# Side-chain swaps in a minibinder against a Uma2 family endonuclease

The target is a bacterial Uma2 family endonuclease, or possibly one domain of it.

Target sequence: MTALTPSQISADEYLAHEQTSDQRHEFYAGLVIAQAGGSALHNRITMNTLNSLYLQLQQRPCHVYGSDMRVNVPLKQSYVYPDVTVVCGDEQFADANQDILLNPVVIIEVLSPSTERHDRGRKFEIYRSIATLQEYLLIAQDTRRIDHFVRQSEKLWMFSSISAEEGELWLPSIQCMLHFEHVYRDA

Its site is a strand running from L156 to S160, together with K155 in the preceding loop, F149 on another strand, and the helical residues F124, E125 and R128.

Starting minibinder, 67 residues: VKFPIDNFDRRPGFVYYYGDDDNDIEVEVVDDGLIIDVTDKDGKERRFKAKLDDDVVGHLEIELDLN

Predicted starting complex, target first:
């Protein structure tokens, strides 16, 4: 059953529909966008990344979430489902059921070479408004490249692009190392 | 507009994104300096180029007259 039409709705209407929907939808200030399922390759890279961070964070006050954790970005009136989300310290949720996270420290997206991809600038503009967010990563499937955004101050971010030849990438906010051979295992 | 970059990395390909209520500013490090792109709240775009002295390391202040 098709649950939603592609029309602008209020955030409250989105939340009500999403609670009973069989499919996930992101919300962007009135626009509802259905999430497509990931390919096997997309899922393998996502799982490898999540597993690497999970193992490294076992003794730290941090939690690692997959794509079913919804994140609210109040300043951009948005609700999203990042591929991997890391939160540290006291978790803050928008809802009593603890289904909607407010305070991620790291967000990671695995880029799909599908027919439609989000504008890198648009997602970054939304995510950088999250005051707690320290790092944002874009993991390419086909070029074995990781784009790395690191918050420098409230309004300033540093970007760099890391290729597979460099082998590894340090995540200073959570003190984790991502090894390209692990991220791209069986990719 | 004036802001510091306290952990400045001068390697080509690094980009610094600064945003406030009025402007989005992108500072790209290239071989011969910086390319600075500004988009104001009305969507108007401006580009500046600057050279980096060889001794600029670790810290840089960006100052642009946008009026």
């Amino acid at each position: 059953m098709t649950a939603l039409t592609p029309s602008q709705i209020s955030a409250d209407e989105y939340l009500a529909h999403e609670q009973t929907s069989d499919q996930r939808h992101e919300f962007y200030a009135g626009l509802v966008i259905a999430q497509a399922g990931g390919s096997a390759l997309h899922n393998r890279i996502t799982m490898n990344t999540l597993n690497s961070l999970y193992l490294q964070l076992q003794q730290r006050p941090c939690h690692v979430y997959g794509s079913d954790m919804r994140v609210n970005v109040p300043l951009k009136q948005s609700y999203v489902y990042p591929d991997v989300t890391v939160v540290c310290g006291d978790e803050q949720f928008a809802d009593a059921n603890q289904d909607i996270l407010l305070n991620p420290v790291v967000i990671i997206e695995v880029l799909s070479p599908s027919t439609e991809r989000h504008d890198r600038g648009r997602k970054f503009e939304i995510y950088r408004s999250i005051a707690t967010l320290q790092e944002y990563l874009l993991i390419a499937q086909d070029t074995r490249r990781i784009d790395h955004f690191v918050r420098q101050s409230e309004k300033l971010w540093m970007f760099s692009s890391i290729s597979a030849e460099e082998g590894e990438l340090w995540l200073p906010s959570i003190q984790c190392m991502l090894h390209f051979e692990h991220v791209y295992r069986d990719a | 507009v004036k802001f510091p970059i306290d952990n400045f990395d001068r390697r080509p390909g690094f980009v610094y994104y600064y945003g406030d209520d009025d402007n989005d500013i992108e500072v790209e490090v290239v071989d011969d300096g910086l390319i600075i792109d500004v988009t104001d709240k009305d969507g108007k775009e401006r580009r500046f180029k600057a050279k980096l002295d060889d001794d600029v390391v670790g810290h840089l202040e960006i100052e642009l007259d946008l009026n």

The binder's second strand pairs with the target through backbone hydrogen bonds, joining binder V15, Y17 and G19 to target F159, W157 and K155 respectively. All structures and outcomes here are computed, with binding changes reflecting how a model rates each predicted interface. Each trial modifies the best design so far.

## Trial 1: N7D+Y18H

N7D+Y18H probably makes a far worse binder. Binder N7, in a loop, only grazes target Q152 and M158, while binder Y18 lies against target K155. The variant cannot be placed reliably, so neither the added charge nor the smaller ring can be singled out.

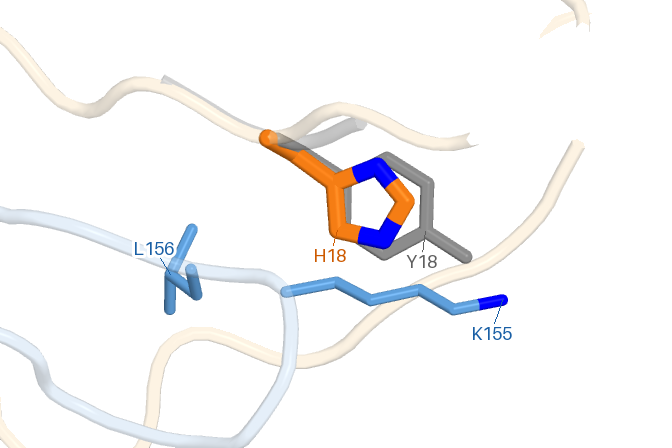
Y18H near target K155 and L156, with the old side chain gray, the new one orange and target residues blue. Throughout, dashed lines are the polar contacts of just the one model drawn; the text counts only contacts that most of the models share.

## Trial 2: V15L+G19D

With V15L+G19D, the modelled complex seems far more loosely bound. The binder shifts: L15 meets target M158 instead of F159, and binder F14 takes over the backbone bond to F159. Binder D19 loses glycine's bond to target K155. The strand pairing appears to slip, through either swap or both.

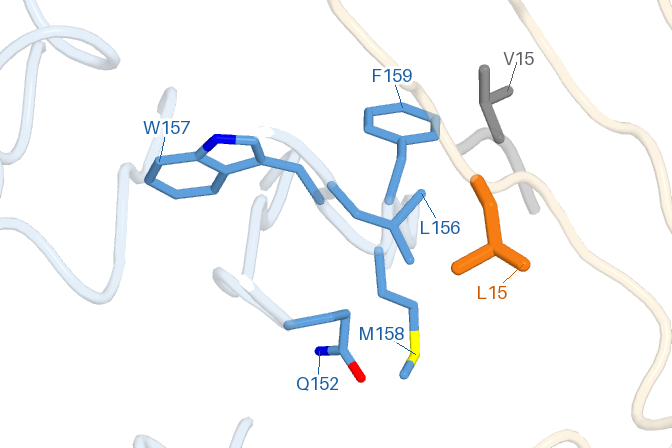
V15L with target Q152 and L156 through F159.

## Trial 3: Y16V

Y16V yields a binder predicted to grip much less firmly. Binder Y16 rests on target M158, and with valine there is no dependable binding arrangement. Valine suits strands, but may be too short to cover the methionine.

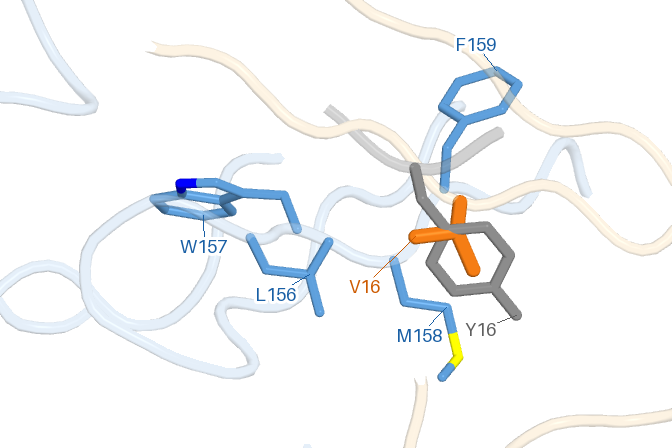
Y16V with target L156, W157, M158 and F159.

## Trial 4: Y16W

For Y16W, the prediction is weakened binding. Tryptophan keeps target M158 and reaches L156, which binder Y18 now touches too. However, binder I5 loses L156 and binder F14 loses target S160. The larger ring may displace its neighbors, suggesting that tyrosine fits better than either replacement.

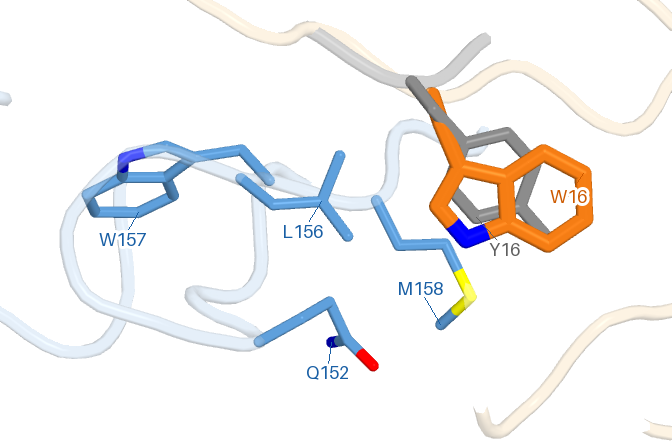
Y16W with target Q152, L156, W157 and M158.

## Trial 5: R11H+F14T

R11H+F14T improves predicted affinity, and both swaps are carried forward. Binder loop position 11 has no lasting target contact before or after. On the pairing strand, T14 keeps target M158 but gives up S160, while binder Y18 gains target L156. Threonine favors strands and may help this one settle, though its share of the gain is unknown.

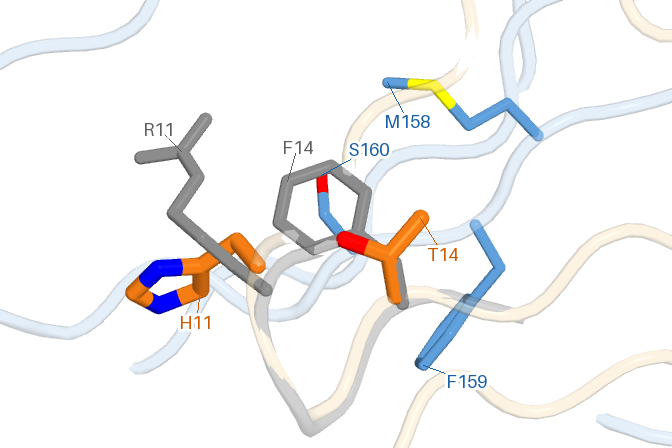
F14T and R11H, with target M158, F159 and S160.

## Trial 6: V15R+D24G

The binder bearing V15R+D24G is expected to stick far worse than the best design so far. Binder R15 retains valine's backbone bond and contact with target F159. On the third strand, binder D24 sits near the like-charged target E125 but forms a salt bridge with R128, and glycine removes both interactions. The lost bridge could be costly, as could a charge beside the nonpolar F159.

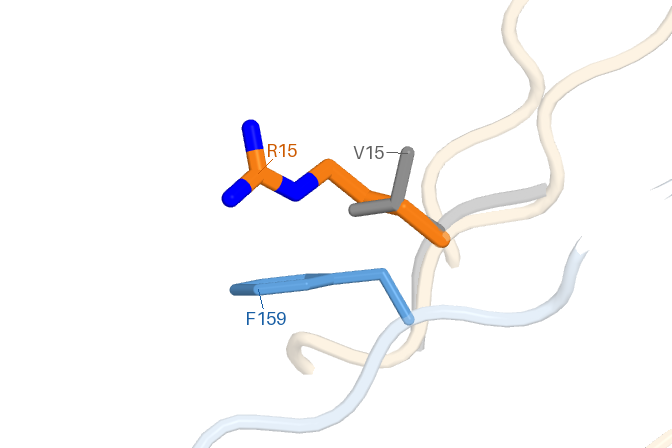
V15R beside target F159.

## Trial 7: G13F+V15I

G13F+V15I probably gives a much poorer binder. Binder G13, early in the pairing strand, just brushes target F159, which binder V15 lies against. The model finds no convincing placement for the variant. A ring replacing glycine is the more drastic change, but this trial cannot separate the swaps.

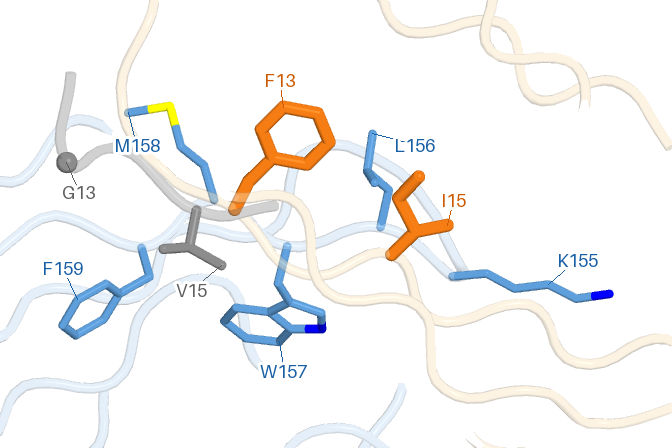
V15I and G13F, overlaid on the earlier design's pose, with target K155 through F159.

## Trial 8: V15I+E28R

With V15I+E28R, the modelled complex seems more tightly bound, and both swaps stay. Binder I15 keeps the backbone bond and side-chain contact with target F159, offering slightly more nonpolar surface. Position 28, on the binder's third strand, makes no sustained target contact either way. Binder Y17 gains a hydrogen bond to target R128. Neither swap is isolated, but isoleucine is evidently tolerated, which casts suspicion on G13F in trial 7.

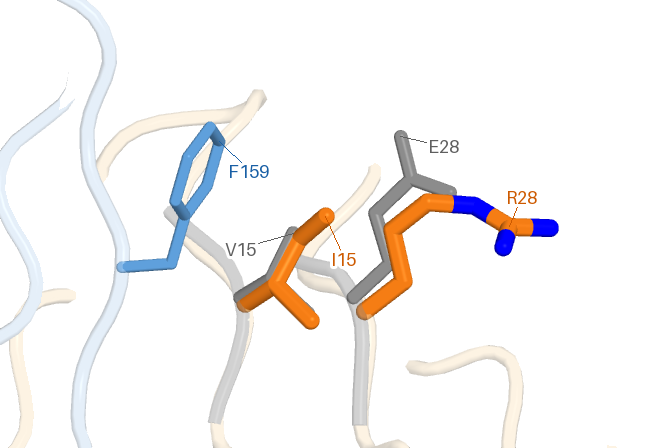
V15I and E28R, with target F159.

## Trial 9: P4L+I15V

P4L+I15V yields a binder with a weaker predicted grip. Position 4, on the binder's first strand, only skims target L156 as either residue. V15 still holds target F159, but binder Y17 loses its bond to target R128. This fits a benefit from isoleucine, although replacing the rigid proline could also matter.

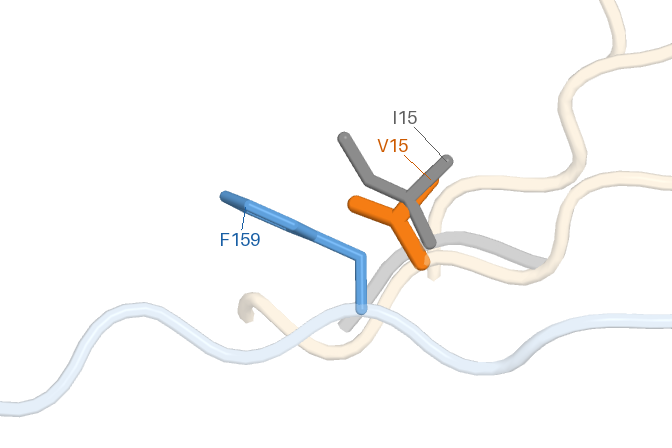
I15V beside target F159.

## Trial 10: D9T+Y17H

For D9T+Y17H, predicted binding is greatly weakened. Binder D9 touches target M158 from a loop. Binder Y17 nestles against target F124, F149 and F159 while bonding to W157 and R128. The variant has no reliable placement. The smaller, more polar histidine plausibly suits this aromatic cluster poorly, though D9T may contribute.

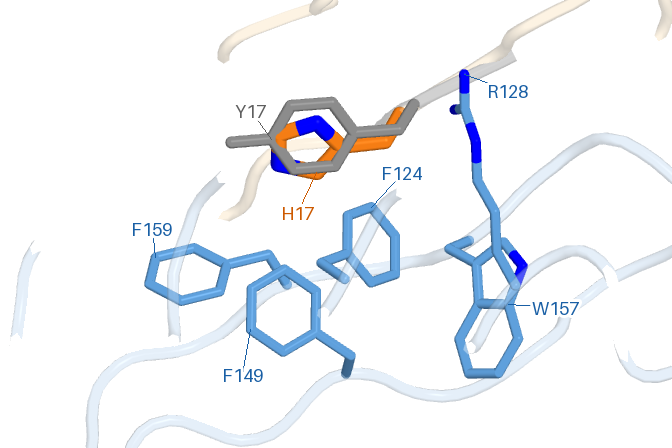
Y17H with target F124, R128, F149, W157 and F159.

## Trial 11: I5R+G19I

I5R+G19I sharply weakens predicted affinity. On the first strand, binder R5 abandons isoleucine's contact with target L156, which binder Y16 picks up. Binder I19 keeps its backbone bond and adds contacts with target R128, K155 and W157. Meanwhile, binder Y17 loses its R128 bond, binder D20 leaves K155, and binder D24 moves away from target E125. Lost nonpolar cover or crowding by the branched I19 could each outweigh the new contacts.

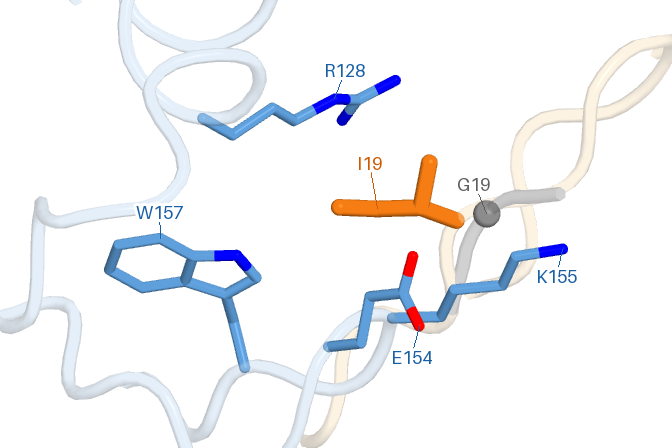
G19I with target R128, E154, K155 and W157.

## Trial 12: I15V+Y17K

The binder bearing I15V+Y17K is expected to stick less well. V15 preserves the target F159 contacts. Binder K17 keeps the W157 backbone bond and touches target F149 and F159, but loses F124 and the R128 bond. Binder T14 also leaves target M158, while binder Y16 gains Q152 and L156. Lysine's hydrocarbon stem seems only a partial substitute for the ring, though I15V may share the cost.

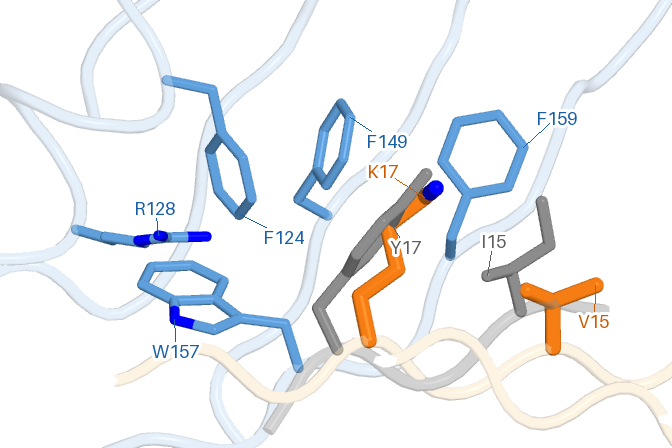
Y17K and I15V, with target F124, R128, F149, W157 and F159.

## Trial 13: G19Q

G19Q probably makes a better binder, and it is kept. Binder Q19 preserves the backbone bond to target K155, lies against R128 and hydrogen-bonds to E125. A flexible, neutral amide appears well suited to reaching these charged helix residues. The shorter aspartate and nonpolar isoleucine tried here made no such bond, though both came with other swaps.

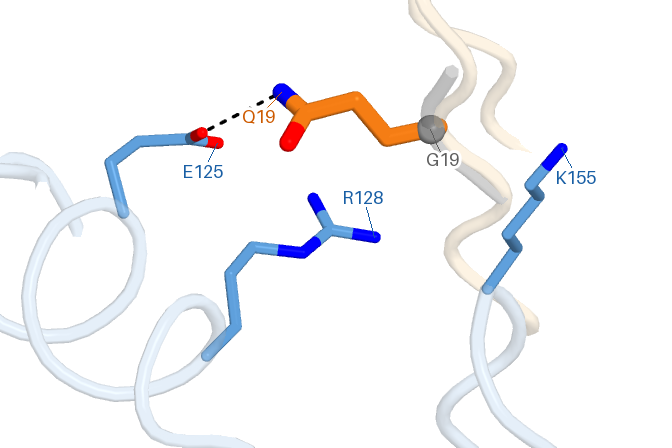
G19Q with target E125, R128 and K155.

## Trial 14: I15A+Y18N

With I15A+Y18N, the modelled complex seems more loosely bound. Binder A15 still bonds to and touches target F159, but with a smaller side chain. Binder N18 trades tyrosine's contact with target K155 for L156, and binder D9 picks up target M158. Both swaps shrink residues on the pairing strand, so reduced coverage is a plausible cause.

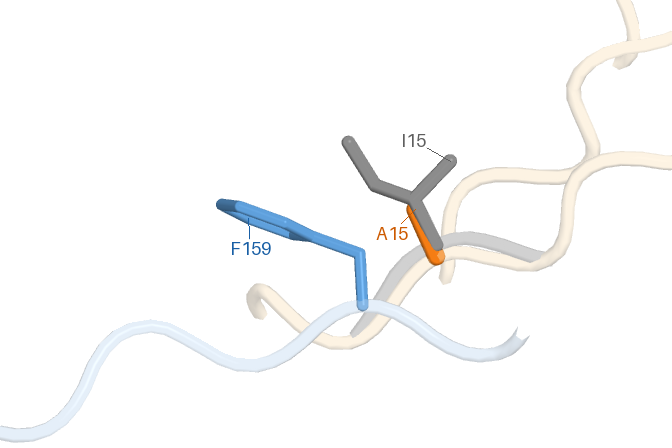
I15A beside target F159.

## Trial 15: G13V+Y18D

G13V+Y18D yields a binder predicted to grip far less firmly, with no trustworthy placement. Binder G13 only brushes target F159, whereas Y18 leans on target K155. Aspartate might attract that lysine, but it lacks the ring's surface and favors strands poorly. Valine in place of glycine could equally be responsible.

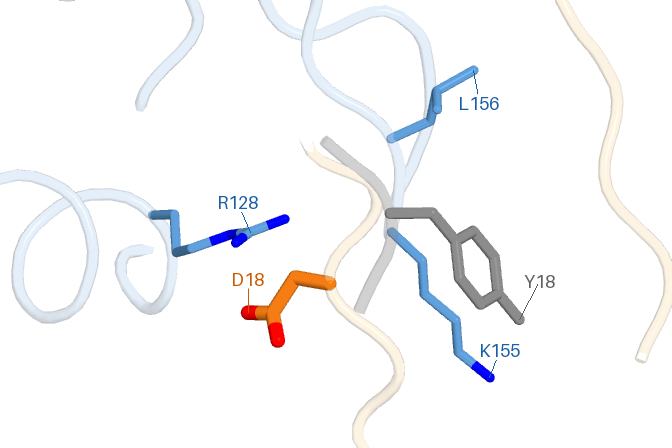
Y18D, overlaid on the earlier design's pose, with target R128, K155 and L156.

## Trial 16: G13Q

For G13Q, the prediction is much weaker binding. Binder Q13 grazes target F159 just as glycine does, so the contacts do not explain the loss. Since the G13F and G13V variants also fare badly, this position may need glycine's backbone freedom or small size.

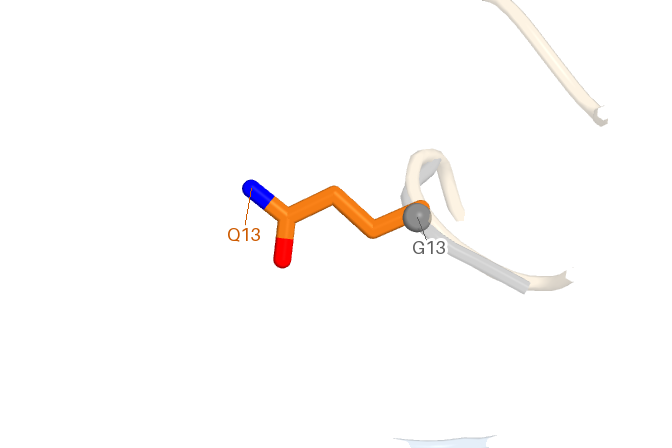
G13Q, with no target residue close enough to be drawn.

## The resulting design

The best design overall comes from trial 13 and carries R11H+F14T+V15I+G19Q+E28R. It is predicted to bind far better than the start, with a confidently modelled interface.

Final sequence: VKFPIDNFDRHPGTIYYYQDDDNDIEVRVVDDGLIIDVTDKDGKERRFKAKLDDDVVGHLEIELDLN

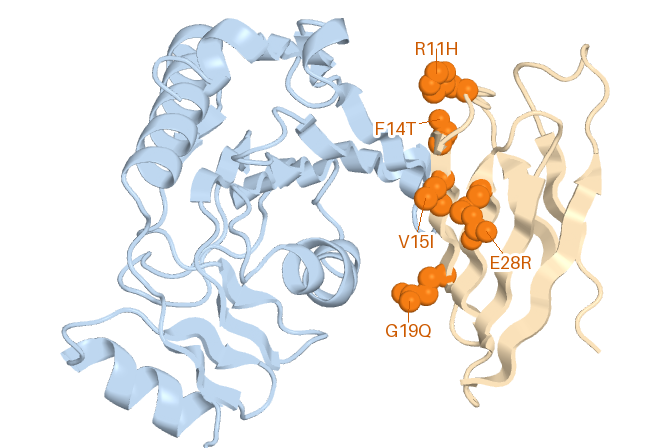
The final complex, with the target pale blue, the binder pale orange and side chains that differ from the start as orange spheres.

## What this target wants

The predictions favor a binder strand paired through positions 15, 17 and 19 with target F159, W157 and K155. Along it, they favor a branched nonpolar residue at 15, with isoleucine in the best design, and tyrosine at 17 for the target's F124, F149 and F159 cluster. Glutamine at 19 extends the interface to target E125 and R128.

On the strand's other face, the favored design has threonine at 14 and tyrosine at 16 against target M158, and tyrosine at 18 against K155. Binder F3 covers target L156, and binder D20 adds to the K155 contact.

The clearest things to avoid are replacing binder G13 and swapping Y16 for a much smaller or bulkier residue. Paired swaps also argue, less firmly, against charge at 5 or 15, smaller polar residues at 17 or 18, aspartate or isoleucine at 19, and glycine at 24. Added contacts alone do not ensure better predicted binding, especially when existing ones are displaced.